Engineer: The target is a lipid/polyisoprenoid-binding YceI-like domain-containing protein from Polyangiaceae.

Target sequence: MAELNLDPAASRLTLRTRAAGMLARLAHDLELEAKHLRGHARVEGDTWTAELQIPVESLSVAGTLRGERLDPSALSASDRGEIERRVRDEVLRGTQEVKIQASGRTRTRAEVRIVLQGAETRLSAALDTREGPGGALTVSGSCRLSLRDLKIAEIKGPLGAFKIRDDVEVRFDITLRPTST

Starting nanobody, numbered sequentially along the chain: EVQLVESGGGLVRAGGSLRLSCAASLRGLTLDKYIVGWFRQDPGKEREFVAAIRWSSGLTSYPDSVKGRFTISKDNARNAVYLQMNNLKPEDTAVYYCAVFSPLLDLLNTPVYWGQGTQVTVSS

Computed backbone of the complex, before any changes:
């Protein structure tokens, strides 16, 4: 059995939200980034388990999106701070971290369980797993997360003229390093 | 504080035109971060979107029901928006409201400011 820890400095997780509705083209699409990730993985032959913790206080706005292009300067620091505060206080209401459990019988697919505010969702994600120096593993991929499945209230603008799409794109690039034994 | 004053409503025959104006009186705010738009409402119904312009970019949006007939425009110097309504139909009869609101999500609780409305009546 090999045990590995997530390297926060070499790991990245982002979320992309998209507006929908008649005013969507006038609204902001956003990229959020999770920082200070923690995690641990256990690998035994072809099977593995992993746990990931995302500190809610570390969620930050990376910028606005125009198609796939990130514009990190489109929002003022005040606007970014207000979005971050509302995500913490109103969307995630008192949750201090998001906990994620993953497992697989191969290194190319994960079965993922996310628990938030009493809600649970499960999904499957394809993984691109690569070995690096010193027994390090890098794991990258993407998946789509339903806000409704996590019982997150619909996020909408005035009179419902625009709203956030229910499916949130999650992208990750995680580095795991063997523990000292 | 934001005060919005609509004008230009009235009675017009089907096929006619009207031009609505909305003058914004701003206190400590600029429109640069906002969307300014027009909504309309029949008695007993919810307000419906008619036209909007994002101030900073000039991007506009319209529902299919008015696209090609209605045009929104702005005047930076006067802090005003206009709605040119051509080829009016009886179903365009409503109270028309000007509004200022943020393009950020409702989660930001950015204030929405409404005018008192101006009546448009289209007779057949």
């Amino acid at each position: 059995m090999a045990e590995l820890n997530l390297d926060p400095a070499a790991s990245r997780l982002t979320l992309r939200t998209r507006a929908a509705g008649m005013l969507a083209r006038l609204a902001h699409d956003l990229e959020l980034e999770a920082k200070h990730l923690r995690g641990h993985a256990r690998v035994e032959g072809d099977t593995w388990t992993a746990e990931l913790q995302i500190p809610v206080e570390s969620l930050s706005v990376a910028g606005t999106l125009r198609g796939e292009r990130l514009d990190p300067s489109a929002l003022s620091a005040s606007d970014r701070g207000e979005i971050e505060r509302r995500v913490r206080d109103e969307v995630l209401r008192g949750t201090q971290e998001v906990k994620i459990q993953a497992s697989g019988r191969t290194r190319t697919r994960a079965e993922v369980r996310i628990v938030l505010q009493g809600a649970e969702t499960r999904l499957s994600a394809a993984l691109d797993t690569r070995e690096g120096p010193g027994g390090a593993l890098t794991v990258s991929g993407s998946c789509r997360l339903s806000l409704r499945d996590l019982k997150i209230a619909e996020i909408k603008g005035p009179l419902g003229a625009f709203k956030i799409r229910d499916d949130v794109e999650v992208r990750f690039d995680i580095t795991l390093r063997p523990t000292s034994t | 504080e934001v005060q919005l004053v609509e004008s230009g409503g009235g009675l017009v025959r089907a096929g006619g035109s009207l031009r609505l104006s909305c003058a914004a009186s701003l206190r400590g705010l600029t429109l640069d971060k906002y969307i300014v738009g027009w909504f309309r409402q029949d008695p007993g119904k919810e307000r419906e979107f008619v036209a909007a312009i994002r101030w900073s970019s000039g991007l506009t949006s319209y529902p299919d029901s008015v696209k090609g007939r209605f045009t929104i425009s702005k005047d930076n110097a006067r802090n005003a928006v206009y709605l040119q309504m051509n080829n009016l139909k009886p179903e365009d009869t409503a109270v028309y409201y000007c509004a200022v609101f943020s393009p950020l999500l409702d989660l930001l609780n950015t204030p929405v400011y409404w005018g008192q409305g101006t009546q448009v009546t289209v007779s057949s």

Analyst: Every structure and outcome here is a model's prediction, untested by experiment.

Engineer: Is this binder improved by S57D?

Analyst: It appears so in the predictions, making this mutant the template. Neither serine nor aspartate at this CDR2 position holds a steady contact. Elsewhere, binder Lys33 gains packing against target Asp79 and binder Leu105 trades target Ile155 for Phe162, while binder Arg54 and Leu107 lose target His28 and Val91, respectively. These shifts don't clearly explain the gain.

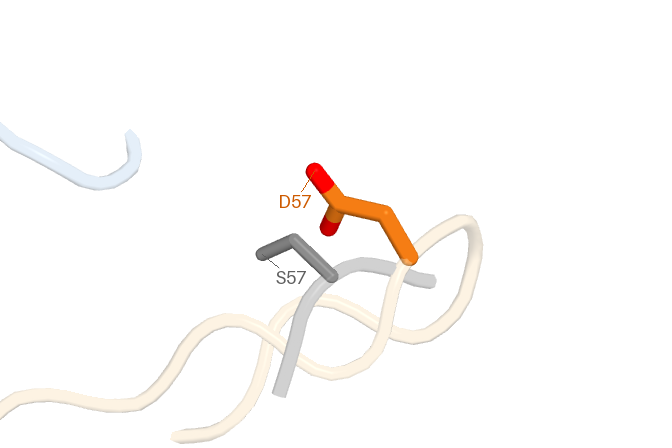
S57D, with no target residue near enough to draw; close-ups show old side chains in gray, new ones in orange and target residues in blue. Here and below, any dashes link polar atoms that lie close in one sampled model; only those that persist from model to model count as bonds in the text.

Engineer: Does R54T+S61R weaken binding?

Analyst: Yes, predicted binding falls sharply. In CDR2, Arg54 hydrogen-bonds to the backbone of target Leu26, which the shorter threonine only grazes. Position 61 packs against Leu26 as either serine or arginine. The lost bond is a plausible cause, though the changes aren't separated.

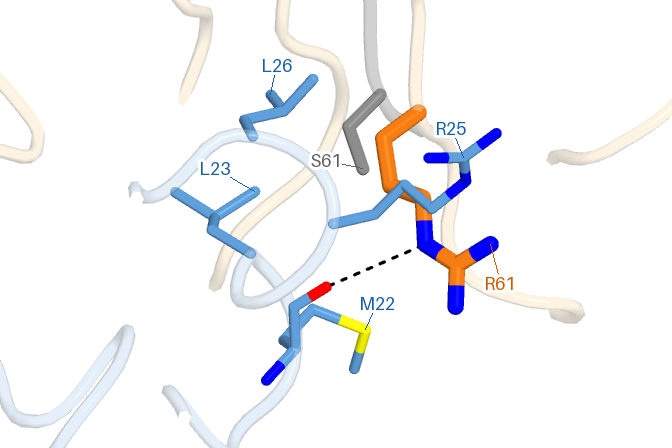
S61R beside target Met22, Leu23, Arg25 and Leu26.

Engineer: Does L105I+L107M reduce the binder's affinity for the target?

Analyst: No, computed affinity seems steady, and the template stays. In CDR3, Ile105 keeps target Phe162 and adds Ala27, while Met107 keeps target Ile83 and adds Val87. These greasy surfaces seem to accept similar hydrophobic side chains without rewarding the extra contact.

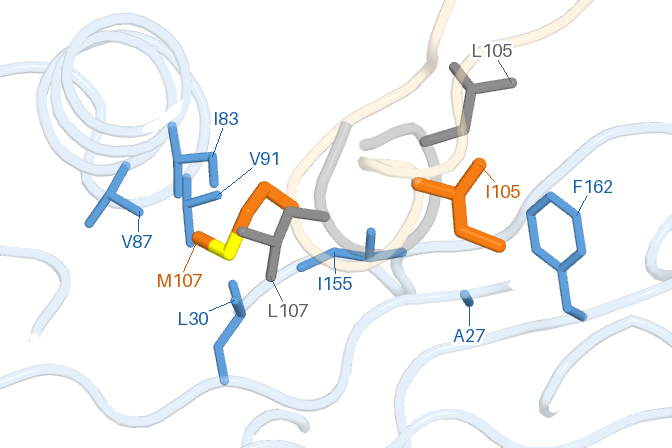
L105I+L107M among target Ala27, Ile83, Val87 and Phe162.

Engineer: I'm worried P103V+L105F might wreck binding. Should I be?

Analyst: No, the model leaves binding about where it was. Binder position 103 moves from target His28 to Ala27 and Phe162, and position 105 from target Phe162 to Leu30 and Ile164. CDR3 apparently exchanges one set of packing partners for a comparable one.

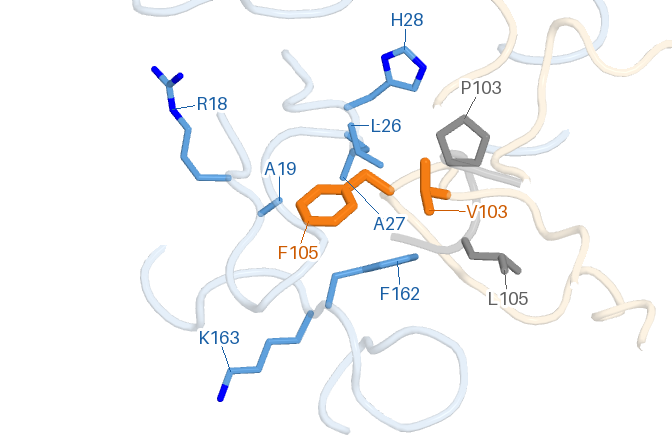
P103V+L105F near target Ala27, His28 and Phe162, with the old binder laid onto the new pose.

Engineer: Is the template improved by L59Y+L108H?

Analyst: It appears not; predicted binding worsens. In CDR2, Tyr59 keeps leucine's packing against target Arg25 and Leu26 and adds a hydrogen bond to Arg25. In CDR3, His108 rests against target Glu90, which leucine only brushed. These apparent gains leave the decline unexplained.

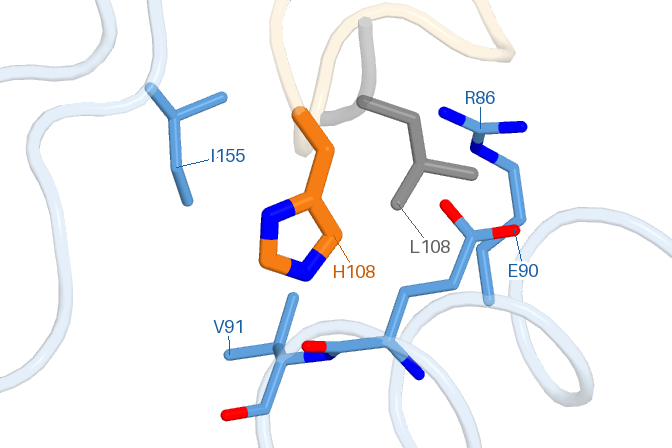
L108H near target Arg86, Glu90, Val91 and Ile155.

Engineer: Does F101I+L104D weaken binding?

Analyst: Yes, it does in the model. In CDR3, Phe101 lies against target Leu23, Pro158 and Phe162, all of which isoleucine scarcely reaches. Asp104 likewise gives up most of leucine's contact with target Ile83. Either loss of hydrophobic packing could be responsible.

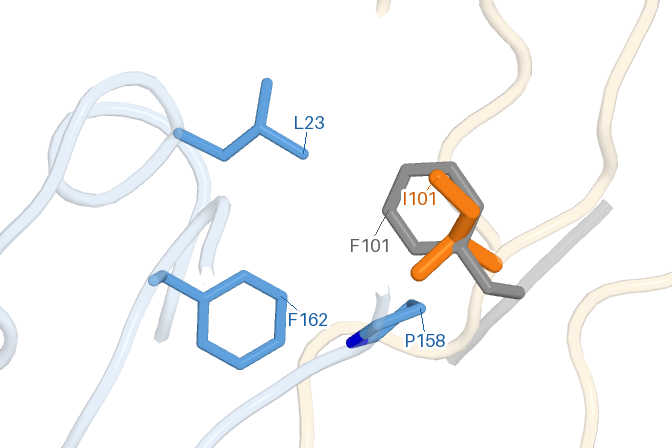
F101I beside target Leu23, Pro158 and Phe162.

Engineer: Does T60R+T110Q reduce affinity?

Analyst: No, predicted affinity holds. CDR2 position 60 loses its backbone hydrogen bond to target Arg25, and CDR3 position 110 loses its bond to target Arg86. Binder Leu108 gains a backbone bond to Arg86 and binder Leu107 picks up target Ile155, which may compensate.

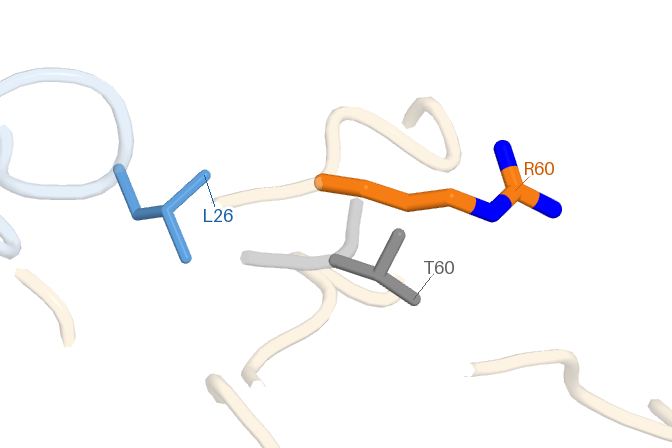
T60R near target Leu26.

Engineer: Should I worry about I53Y+R54F?

Analyst: Yes, binding is predicted to be much worse, and the model cannot place the mutant reliably. In the template, binder Ile53 skims target Leu26 and binder Arg54 bonds to its backbone. Phenylalanine's side chain cannot donate that bond, and two adjacent rings may crowd CDR2.

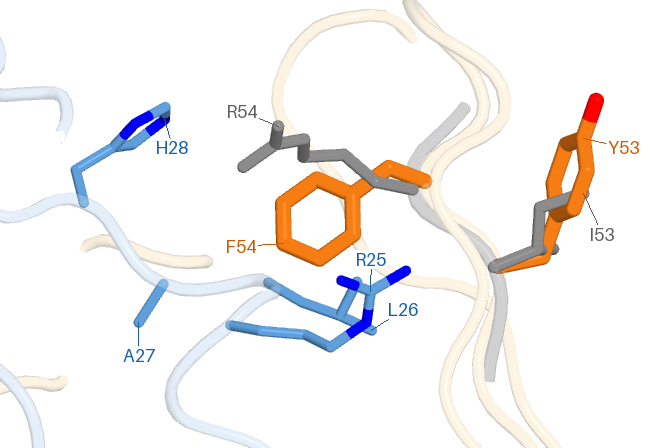
I53Y+R54F laid onto the earlier design's pose, near target Arg25, Leu26, Ala27 and His28.

Engineer: Is the binder improved by L59M+S102M?

Analyst: It appears not; the prediction hardly moves. Binder Met59 covers target Arg25 and Leu26 as leucine does, fitting its similar size and character. CDR3 position 102 stays marginal, brushing target Asp79 instead of Phe162, and binder Leu105 loses Phe162 at no evident cost.

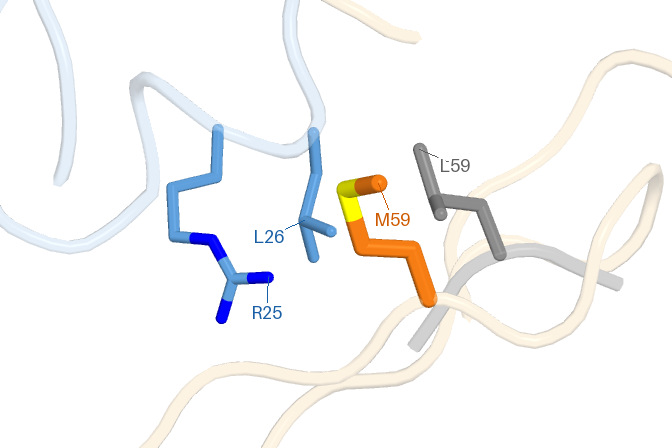
L59M beside target Arg25 and Leu26.

Engineer: Does L108K weaken binding?

Analyst: No, predicted binding looks unaffected. Binder Leu108 only skims target Arg86, Glu90, Ile155 and Lys156, and lysine finds no lasting partner. Binder Phe101 loses target Phe162, and binder Asp106 now sits close to target Glu90, where like charges would repel.

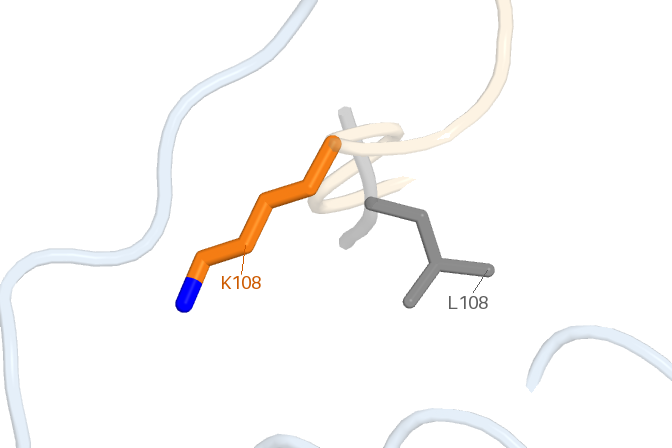
L108K, with the old binder laid onto the new pose and no target residue near enough to draw.

Engineer: Does L59W reduce affinity?

Analyst: Yes, predicted affinity drops steeply, and no dependable pose emerges. The packing of binder Leu59 on target Arg25 and Leu26 seems hard to reproduce with a large ring. Methionine is tolerated there and the tyrosine mutant suffers, which also suggests a size limit.

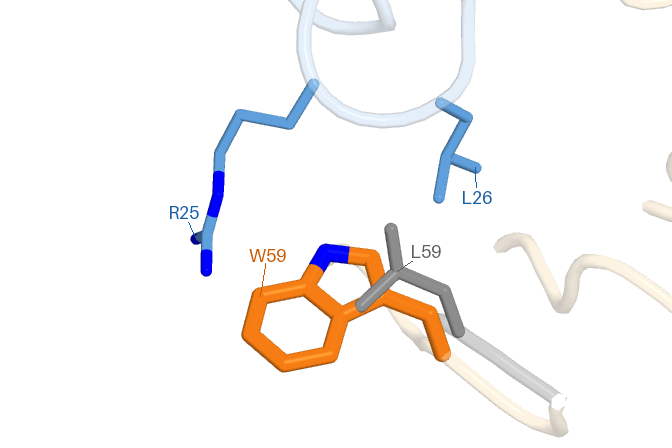
L59W beside target Arg25 and Leu26.

Engineer: Might R54M+F101W wreck binding?

Analyst: Binding is predicted to worsen. Binder Met54 packs against target Leu26 but cannot make arginine's hydrogen bond. Binder Trp101 keeps target Leu23 and Pro158, yet both it and binder Leu105 lose target Phe162. Either change could contribute.

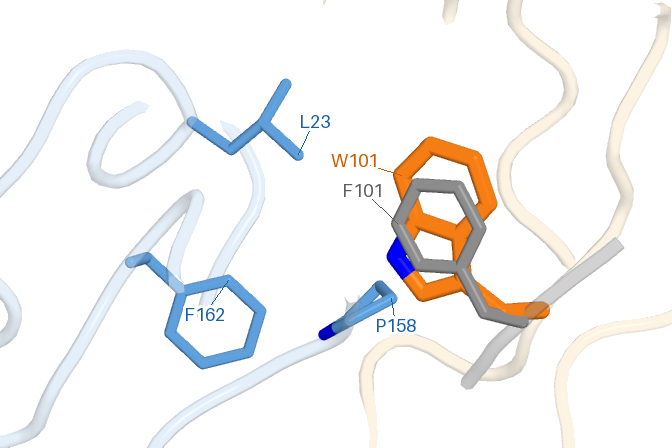
F101W beside target Leu23, Pro158 and Phe162.

Engineer: Is the template improved by R54K+D106S?

Analyst: It appears not; computed binding is about the same. Binder Lys54 preserves the bond to target Leu26's backbone, unlike threonine or methionine, suggesting that a long hydrogen-bond donor matters there. In CDR3, Ser106 settles against target Ile164, which aspartate only grazed.

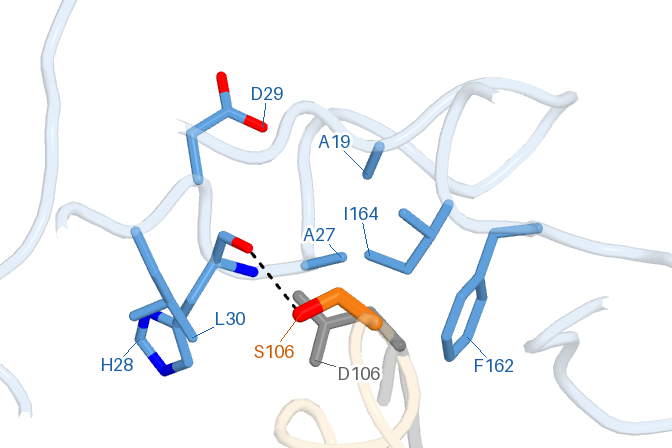
D106S near target His28, Leu30, Phe162 and Ile164.

Engineer: Does I35F weaken binding?

Analyst: Yes, the model says it does. In CDR1, phenylalanine keeps isoleucine's contact with target Leu26 and adds Phe162. The contacts don't account for the loss, though the bigger ring may fit awkwardly.

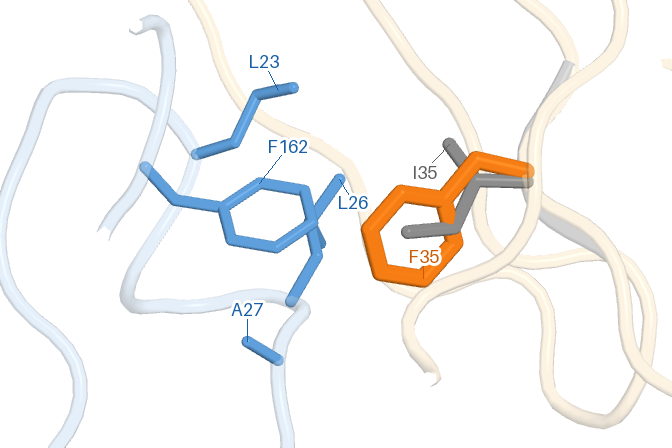
I35F among target Leu23, Leu26, Ala27 and Phe162.

Engineer: Does D106S+L108K reduce affinity?

Analyst: No, predicted affinity rises greatly, and this becomes the template. Binder Ser106 packs against target Arg86, hydrogen-bonds to Glu90 and pairs backbone to backbone with Lys156. Binder Lys108 lies against Glu90. Elsewhere, binder Lys33 bonds to target Ser78, and binder Ile35 and Leu104 gain target Phe162 and Glu82, respectively.

L108K is neutral alone, as is D106S alongside R54K, so the two seem to cooperate. L108K alone leaves Asp106 near Glu90's negative charge, and serine plausibly turns that repulsion into a hydrogen bond.

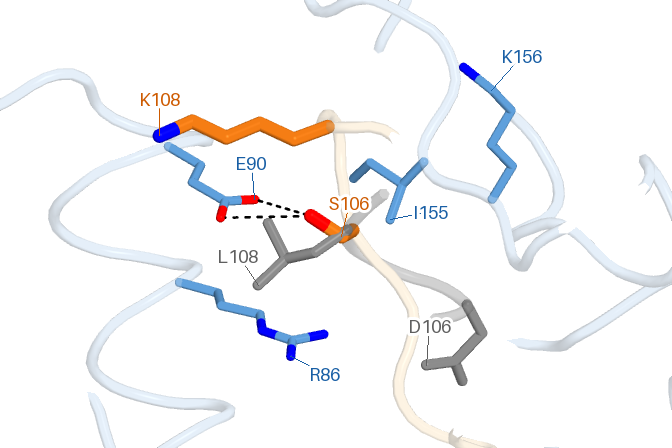
D106S+L108K near target Arg86, Glu90, Ile155 and Lys156, with the old binder laid onto the new pose.

Engineer: Should I be worried about K33R+L105P?

Analyst: No, it is predicted to enhance binding, so both changes join the template. In CDR1, Arg33 keeps lysine's hydrogen bond to target Ser78 and salt bridge with Asp79. Binder Pro105 retains the backbone bond to target Arg86 and packing on Lys156, Phe162 and Ile164, trading Lys163 for Ile155. Binder Ile35 and Phe101 lose target Phe162. Proline may stiffen CDR3 in a useful shape, but neither change is isolated.

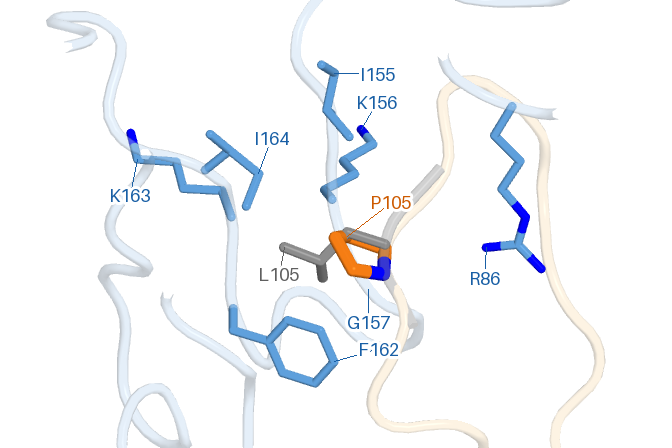
L105P among target Arg86, Ile155, Lys156, Phe162 and Ile164.

Engineer: Is this binder improved by L59D+F101V?

Analyst: It appears not; predicted binding is far worse. Binder Asp59 forms a salt bridge with target Arg25 and still meets Leu26, but binder Val101 loses target Leu23, keeping only Pro158. Binder Arg54 also loses target Ala27 and His28, and binder Val112 loses target Leu159. The new charge pair apparently cannot offset these losses.

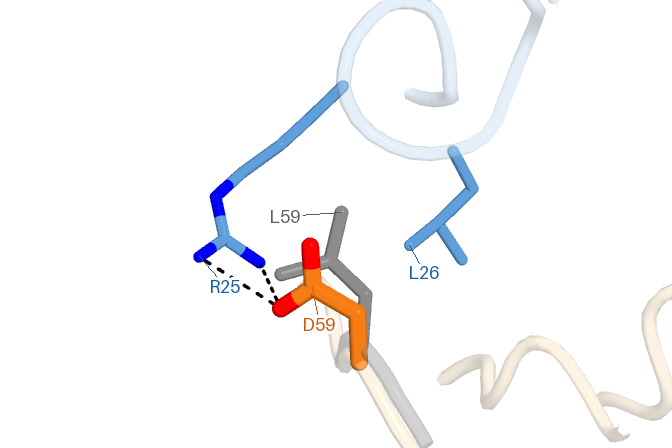
L59D beside target Arg25 and Leu26.

Engineer: Which design comes out best, and what does this target want?

Analyst: The best carries K33R+S57D+L105P+D106S+L108K, with a confidently modelled interface and far better predicted binding than the start.

Its sequence: EVQLVESGGGLVRAGGSLRLSCAASLRGLTLDRYIVGWFRQDPGKEREFVAAIRWSDGLTSYPDSVKGRFTISKDNARNAVYLQMNNLKPEDTAVYYCAVFSPLPSLKNTPVYWGQGTQVTVSS

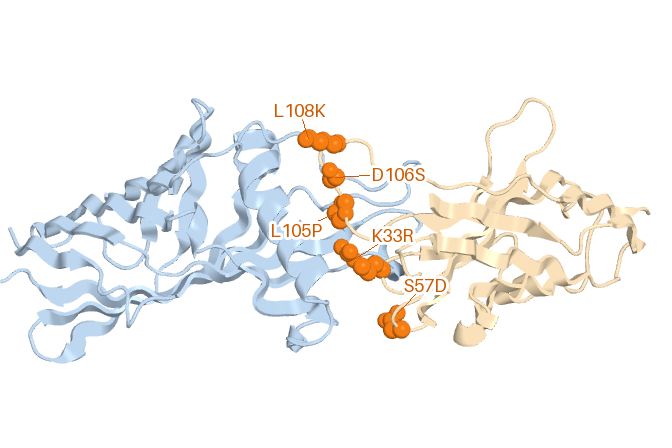
The final complex, with the target pale blue, the binder pale orange and side chains that differ from the start as orange spheres.

Analyst: Around target Arg25 and Leu26, the predictions favor a long donor, arginine or lysine, at binder position 54, leucine or methionine at 59, and isoleucine over phenylalanine at 35. A positive side chain at binder position 33 suits target Asp79.

They also favor hydrophobic cover, with binder Phe101 on target Leu23 and Pro158. Every mutant replacing Phe101 fares worse, though each carries another change. Framework Phe49 covers target Met22 and Leu23, and framework Phe39 and Trp114 meet target Leu159, but these positions are never varied.

Further along CDR3, the favored arrangement has Leu104 against target Ile83, Pro105 against target Phe162 and Ile164, and Leu107 against target Val91 and Ile155. Small, polar Ser106 together with Lys108 suits target Glu90. The predictions argue against an acid near Glu90, bulky rings at binder positions 35 and 59, and giving up position 54's hydrogen bond to the target backbone.